The target is TsaE, the ATPase subunit type 1 of the tRNA (adenosine(37)-N6)-threonylcarbamoyltransferase complex, from Candidatus Legionella polyplacis.

Target sequence, numbered from its first residue: MKKKYFFKILSKRCFQSIIRQLVKVLIPPLILTFSGNIGVGKTTLIRILLKNMGIRDKVVSPTFSIVESYQNSMKNINIYHFDFYRINNICELDNIEIMDYLLQNSVCCIEWPEVIYPFIKKYVDLNFVLSLYEWGRLLSLQCLSKKGEIIMSKLGFYL

Starting nanobody, numbered the same way: QVQLQESGGGLVQAGGSLRLSCATSTHISDILVIAWFRQAPGKEREFVAVLVIVSGETDYANSVKNRFTISRDNAKNTVYLQMNSLKPEDTAVYYCAAGGYYVEVPNPKFYSNWGQGTQVTVSS

This is the structural model for those sequences.
């Protein structure tokens, strides 16, 4: 059974605190997927993540452009933010060599991964699922790789 | 702080069924997850099943999948573990545990509140 983690998120401040701690234990290269209904906070999560990785650019979801690139020049690592919201099947991505991004020494943050998930699942380290409730948000993390398990084990140490 | 009390354990023949109950001292809606763990003599405590309260999501250890079902009754603030097709290797003390704001599902270290346990013995 793959390890799962659940966080009951009662406030935006709690959300930011958890992500700040998570960044301290991330080990690039990484492939991260983000699922949840529209408006639940996936892009906000990614924005906070990238800010804590040292990205000063404005982070917006690349819903129309499919992918946005950022560079942390101090670490010499590329960060790619994908959004597949408008993609209904894999054939719509024929002109994007997704594997070229996934195989780099980089951090990939993938929103709306469902359409391509069967093709990339074995490369994913952590799967984030956000759900919105009256009291706040439920964040579910599933470790899909050994690296993902190591990262989440280290996070438990800091929490 | 939530208090948990298990009941429903006992002696049963192989192939039989038991239903364990985990009563909570607070409204079950205040709890993130309720899980069942078990500990056989001389072994470490192992994960059996989890219920994520707000979503209703469930998950099971491979050894009990399709035989055990976790469920809840909000009116009674109680979580159940229905155990069917019991085997001698299911013999253990069964514990319910509650997770608050953060849990790693199969790891007992991340559950903040535990019941005292109920013995289940399956004879061959």

The structures and effects below are all computed by a structural model; they are plausible, but no experiment has confirmed them.

## Ser55 to Gly

Q: The first incumbent, meaning the best design so far, is the starting nanobody. Its Ser55 sits in CDR2 and only grazes the target's Tyr133 and Leu138. What happens when the side chain is removed by a change to Gly?

A: Predicted affinity is essentially unchanged, so the incumbent keeps Ser55. The model doesn't settle on a clear position for Gly55. The serine's touch was slight to begin with, which probably explains why so little is lost with it.

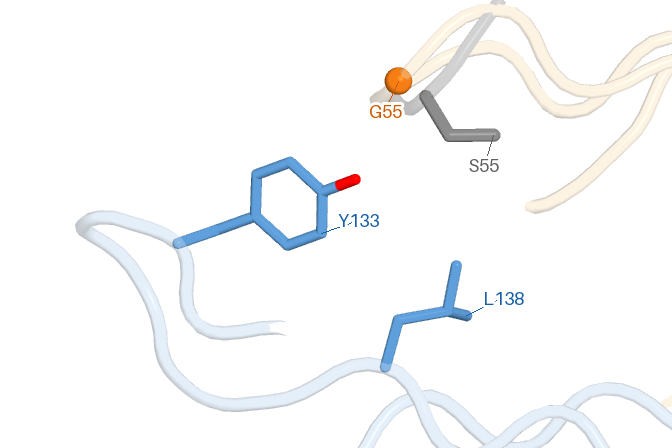
Ser55 to Gly, with the old side chain in gray, the new residue in orange and the target's Tyr133 and Leu138 in blue. Each close-up shows one of several predicted models, with close polar atoms joined by dashes; the description keeps to bonds found in a majority of the models.

## Tyr101 to Leu

Q: Tyr101, in CDR3, pairs backbone to backbone with the target's Lys8 through a hydrogen bond, while its ring lies against Lys8 and Leu10. How does the mutant with Leu here compare?

A: It is expected to be a stronger binder, and Leu101 is carried forward into the new incumbent. The backbone hydrogen bond to Lys8 remains, but the side-chain packing on Lys8 and Leu10 is gone, and the neighboring Tyr102 no longer rests on the target's Tyr5. On contacts alone this looks like a loss, so they don't explain the gain.

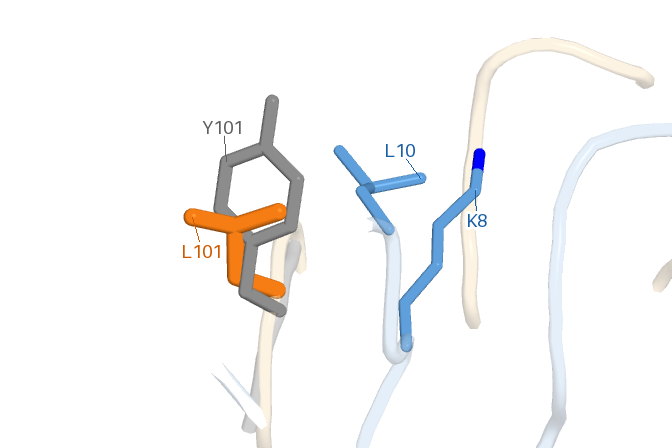
Tyr101 to Leu, beside the target's Lys8 and Leu10.

## Val54 to Ala

Q: Val54 is a CDR2 residue whose side chain rests on two aromatic residues of the target, Tyr133 and Trp135. What does trimming it to Ala do?

A: The change is favored by the calculation, and Ala54 joins Leu101 in the incumbent. Ala54 still sits against Tyr133 but no longer reaches Trp135. Since one contact is lost and none is gained, the likeliest reading is that a smaller side chain fits this spot more comfortably.

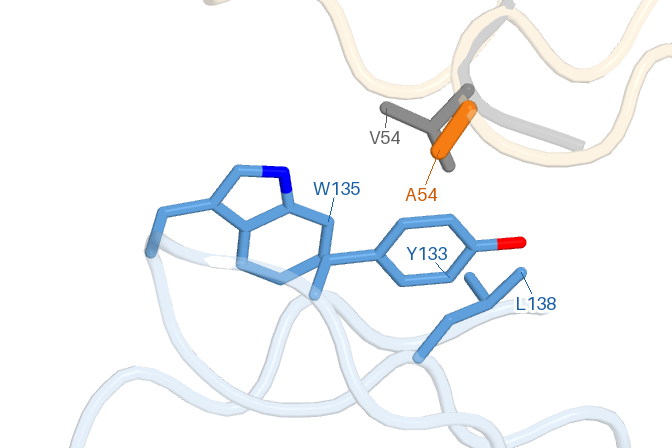
Val54 to Ala, near the target's Tyr133, Trp135 and Leu138.

## Val33 to Ala

Q: Val33, in CDR1, makes only light contact with the target's Phe6. Does it matter if this side chain shrinks to Ala?

A: Hardly at all, according to the model: the mutant is predicted to bind about as well as the incumbent, which stays as it was. Ala33 has no lasting contact with the target, and nearby Leu32 loses its packing on Lys8. Val33 was giving little at the interface, so there was probably little to lose by shortening it.

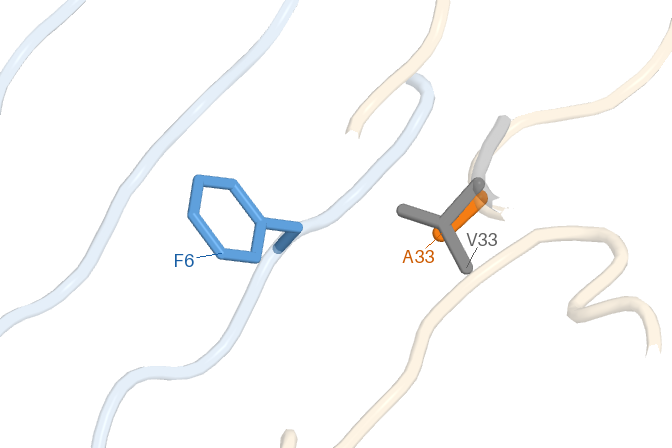
Val33 to Ala, near the target's Phe6.

## Val103 to Tyr

Q: Val103 lies in the middle of CDR3. Its backbone shares a hydrogen bond with the backbone of the target's Phe6, and its side chain packs against the same residue. Can a large aromatic Tyr take its place?

A: The calculation says no, and by a wide margin: the mutant is expected to be a much weaker binder, and the incumbent keeps Val103. The model finds no clear position for Tyr103, so neither of the valine's contacts can be counted on. Tyr is far bulkier than Val, and there is probably no room for it here.

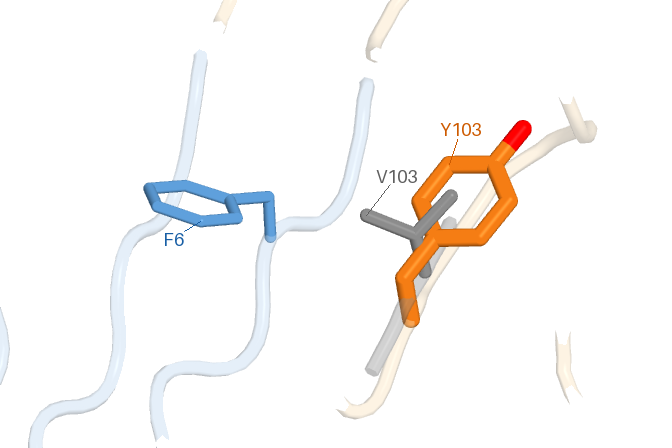
Val103 to Tyr, facing the target's Phe6.

## Ser55 to Arg

Q: The incumbent's Ser55 still brushes Tyr133 and Leu138 of the target. What if it becomes Arg, which is long and positively charged?

A: Predicted affinity is far lower, and Ser55 stays. The puzzle is that Arg55 appears well occupied. Its side chain forms hydrogen bonds to the backbone of the target's Val129 and Leu138 and to Ser131 and Ser140, and it also packs on Val129 and Leu138. These contacts don't explain the drop. They are a reminder that a longer list of contacts need not mean a better predicted binder.

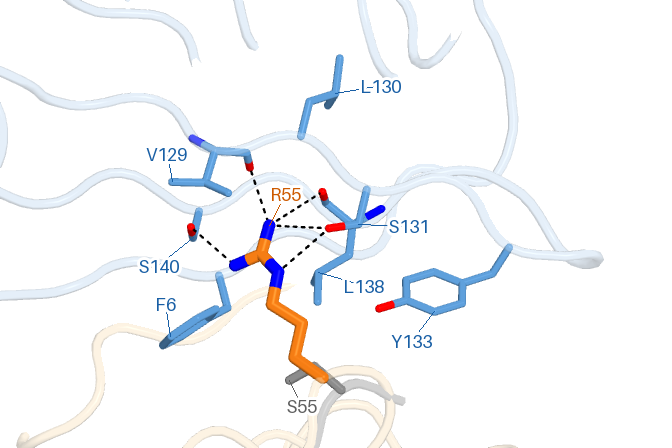
Ser55 to Arg, among the target's Val129, Ser131, Leu138 and Ser140.

## Ser55 to Pro

Q: At the same CDR2 position, with the same faint contacts to Tyr133 and Leu138, how does Pro compare with Ser?

A: This change is strongly disfavored by the calculation, and the incumbent is kept. Pro55 itself packs on the target's Leu138, but two other binder residues lose contacts: Leu32 comes away from Lys8, and Glu57 from Phe6. Those losses fit the large predicted drop, though they may not be the whole story.

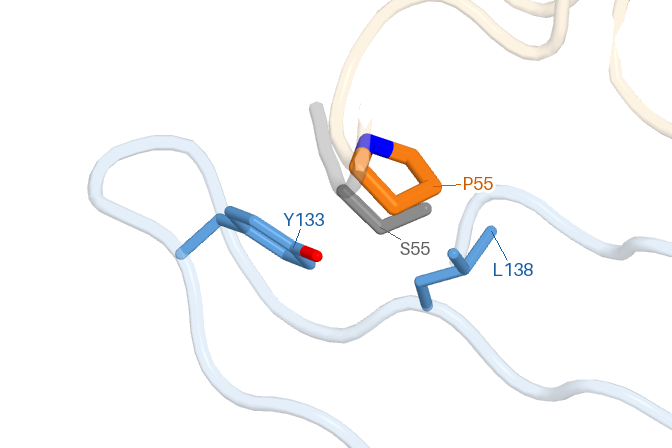
Ser55 to Pro, near the target's Tyr133 and Leu138.

## Pro106 to Thr

Q: Pro106 is toward the end of CDR3 and, in the incumbent, has no lasting contact with the target. What does Thr do in its place?

A: The mutant is expected to be a stronger binder, so Thr106 is carried forward alongside Leu101 and Ala54. Thr106 now packs against the target's Met1. This new contact, where the incumbent had none, is a reasonable explanation for the gain.

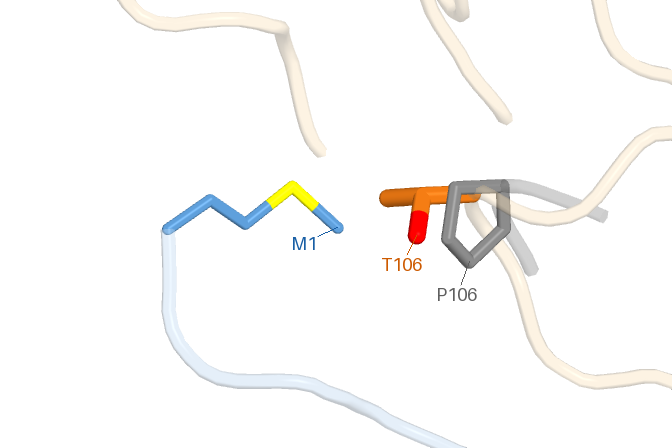
Pro106 to Thr, beside the target's Met1.

## Ala54 to Leu

Q: In the incumbent, Ala54 packs on the target's Tyr133 and also forms a hydrogen bond to it through its own backbone. What happens when this CDR2 side chain grows to Leu?

A: Predicted affinity falls sharply, and Ala54 stays. Leu54 packs on Trp135 instead, and both contacts with Tyr133 disappear. Two salt bridges form elsewhere, from the binder's Asp59 to Lys4 and from its Glu104 to Lys3, yet they don't rescue the mutant. Leu is probably too large to sit against Tyr133 as Ala does.

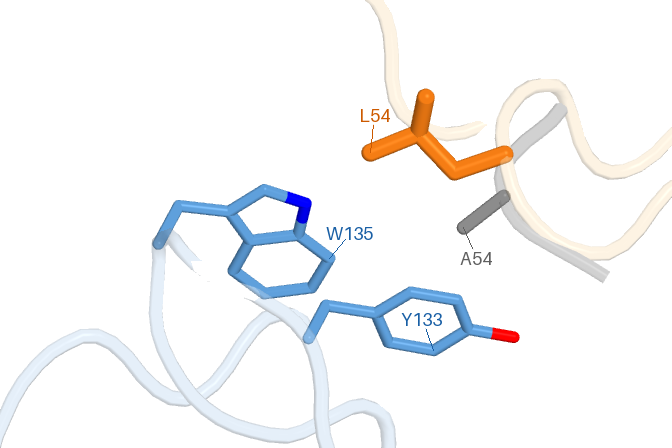
Ala54 to Leu, near the target's Tyr133 and Trp135.

## Leu32 to Met

Q: Leu32, in CDR1, packs on the target's Phe6 and Lys8. Would Met, another greasy side chain but a more flexible one, do the job differently?

A: The model sees no real difference, so the incumbent is unchanged. Met32 touches more of the target, reaching Phe6, Phe7, Lys8 and Leu138. Meanwhile Val52 loses its packing on Leu138, and Ala54 its backbone hydrogen bond to Tyr133. The gains and losses may simply cancel out.

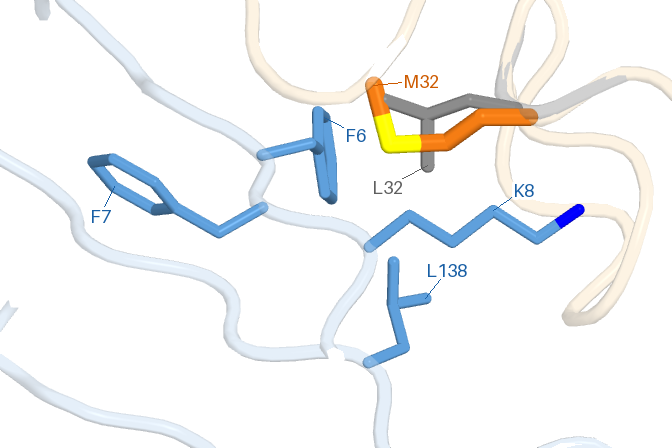
Leu32 to Met, among the target's Phe6, Phe7, Lys8 and Leu138.

## Val105 to Thr

Q: Val105 in CDR3 shares a backbone-to-backbone hydrogen bond with the target's Lys4, and its side chain packs on Met1, Lys4 and Phe6. Thr has a similar size but is more polar. Does the swap matter?

A: Predicted affinity stays about level, and Val105 is retained. Thr105 keeps the backbone hydrogen bond and the packing on Phe6, but not the packing on Met1 and Lys4. Nearby contacts shuffle too: Glu104 now packs on Lys3 but loses its hydrogen bond to Tyr5, Phe110 gains packing on Tyr5, and Val103 loses its packing on Phe6. The similar size and the surviving backbone bond probably account for the even result.

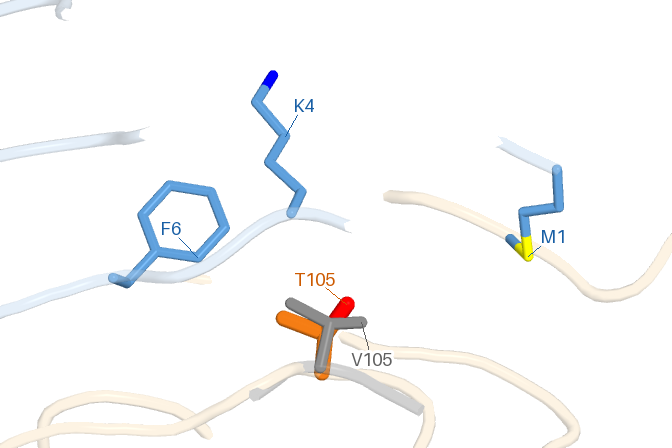
Val105 to Thr, near the target's Met1, Lys4 and Phe6.

## Ser55 to Asn

Q: Asn is polar like Ser, a little larger and uncharged. How does it fare at position 55 in CDR2, where Ser55 only skims Tyr133 and Leu138?

A: The mutant is predicted to bind no better and no worse, so the incumbent stands. Asn55 makes the same faint contacts as Ser55. Elsewhere, Val52 loses its packing on Leu138, and Ala54 its backbone hydrogen bond to Tyr133. A modest, uncharged side chain seems to be tolerated here.

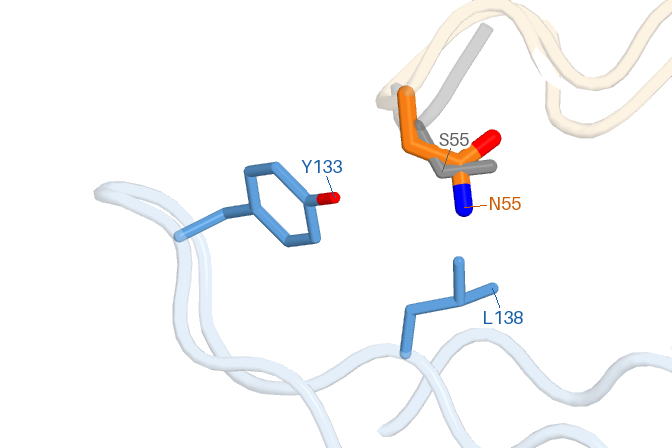
Ser55 to Asn, near the target's Tyr133 and Leu138.

## Asp30 to Asn

Q: Asp30, in CDR1, uses its backbone to form a hydrogen bond to the target's Lys8. Does its negative charge matter as well?

A: Apparently not: the calculation neither favors nor disfavors Asn30, and Asp30 remains. The hydrogen bond to Lys8 is still there. Because it comes from the binder's backbone, it doesn't depend on the side chain's charge, which probably explains the flat result.

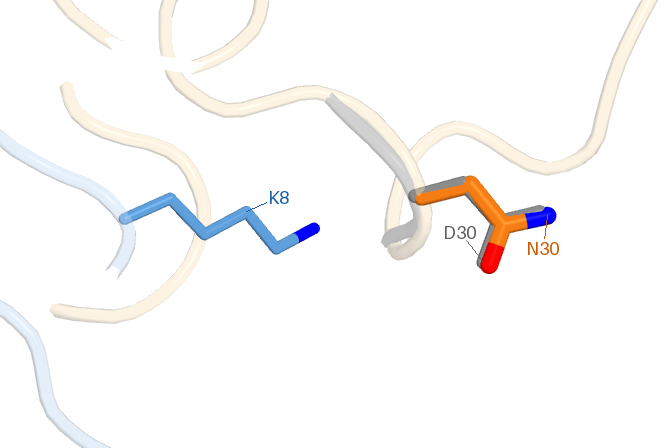
Asp30 to Asn, near the target's Lys8.

## Ile31 to Leu

Q: Next door in CDR1, Ile31 has only a faint contact with the target's Lys8. What does the same-sized Leu do?

A: Expected binding strength is much the same, and the incumbent keeps Ile31. Leu31 touches Lys8 just as lightly. Over in CDR3, Glu104 gains packing on Lys3 and loses its hydrogen bond to Tyr5. With two greasy side chains of equal size at the margin of the interface, a neutral result is no surprise.

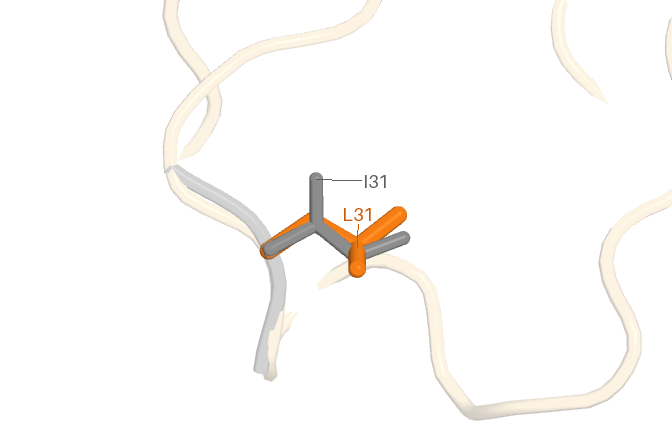
Ile31 to Leu, with no target residue close enough to be drawn.

## Ala54 to Ser

Q: The incumbent's Ala54 packs on Tyr133 and bonds to it through its backbone. Ser is only slightly larger but adds a polar group. What does that bring?

A: No predicted change in affinity, so Ala54 stays. Ser54 packs on both Tyr133 and Trp135 and forms a hydrogen bond to Trp135, while the backbone hydrogen bond to Tyr133 is lost. One polar contact is traded for another, which may be why the two come out even.

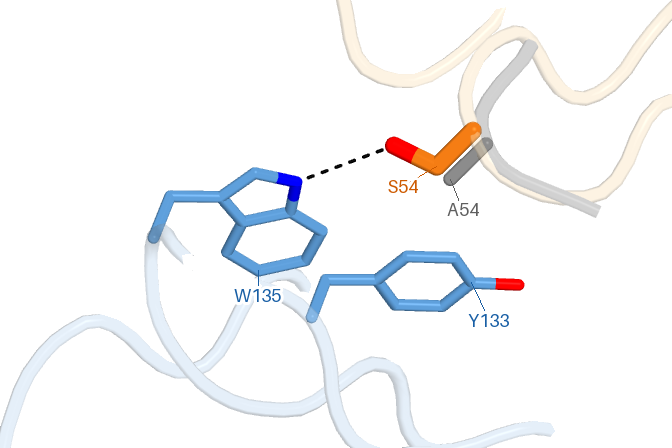
Ala54 to Ser, near the target's Tyr133 and Trp135.

## Tyr102 to Phe

Q: Tyr102, in CDR3, packs on the target's Phe7 and Leu159, and its side chain forms a hydrogen bond to the backbone of Leu159. Phe keeps the ring but lacks the hydroxyl. Is the hydroxyl needed?

A: The model gives the two nearly equal standing, and the incumbent keeps Tyr102. Phe102 loses the hydrogen bond but packs on Tyr5 as well as Phe7 and Leu159, and Asp59 gains a salt bridge with Lys4. The aromatic ring probably does most of the work at this position.

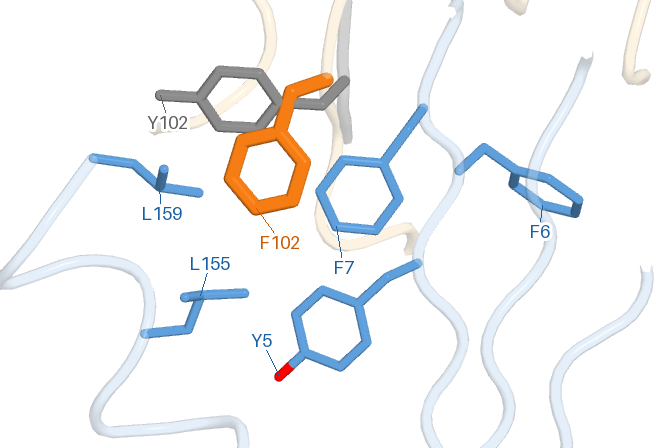
Tyr102 to Phe, among the target's Tyr5, Phe7 and Leu159.

## Ile31 to Lys

Q: Ile31 skims the target's Lys8. What if it becomes Lys, placing one positive charge near another?

A: Predicted affinity doesn't move appreciably, and Ile31 is kept. Lys31 touches Lys8 as lightly as Ile31 did. Leu32 gains packing on Phe7, while the hydrogen bonds from Ala54 to Tyr133 and from Glu104 to Tyr5 are lost. Position 31 probably sits too far out for its side chain to count for much.

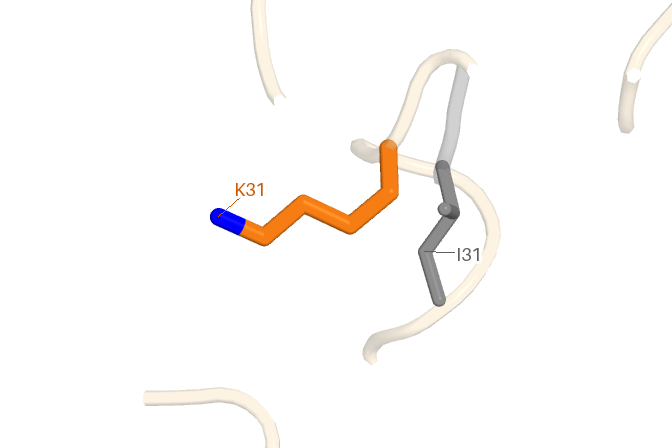
Ile31 to Lys, with no target residue close enough to be drawn.

## The final design

The last incumbent is the best design overall. It differs from the start by three changes, Val54 to Ala, Tyr101 to Leu and Pro106 to Thr, and is expected to be a far stronger binder than the starting nanobody.

Final sequence: QVQLQESGGGLVQAGGSLRLSCATSTHISDILVIAWFRQAPGKEREFVAVLVIASGETDYANSVKNRFTISRDNAKNTVYLQMNSLKPEDTAVYYCAAGGLYVEVTNPKFYSNWGQGTQVTVSS

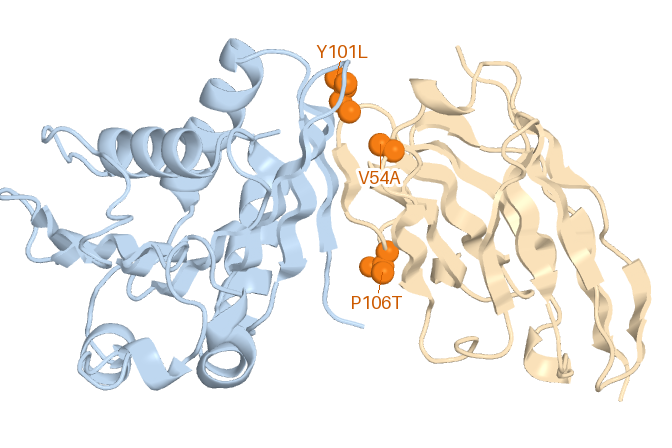
The whole final complex, with the target in pale blue, the binder in pale orange and the changed side chains at positions 54, 101 and 106 as orange spheres.

## What this target wants from a binder

The modelled interface centers on the target's strand from Lys4 to Phe7 and on to Lys8. CDR3 runs along it, with backbone hydrogen bonds from binder positions 101, 103 and 105 to Lys8, Phe6 and Lys4. The predictions favor keeping this pairing and choosing side chains that leave it undisturbed. That means Val rather than bulky Tyr at 103, and Leu rather than Tyr at 101, though the contacts don't say why. At 105, Val and Thr do equally well.

Around that core, the predictions favor a greasy side chain at 32, where Leu and Met are level, and an aromatic ring at 102, with or without its hydroxyl. At 106, Thr is preferred to Pro, probably for its contact with Met1. The target's lysines also suit acidic partners: Glu57 forms a salt bridge with Lys4 in the final model, although no mutant tests it.

CDR2 calls for restraint where it meets Tyr133 and Leu138. At 54, small Ala and Ser are predicted to do best, Val less well and Leu much worse. At 55, Ser, Gly and Asn are interchangeable, while Arg and Pro are best avoided. Positions 30, 31 and 33 in CDR1 tolerated every change tried, so they look like places to adjust other properties at little predicted cost.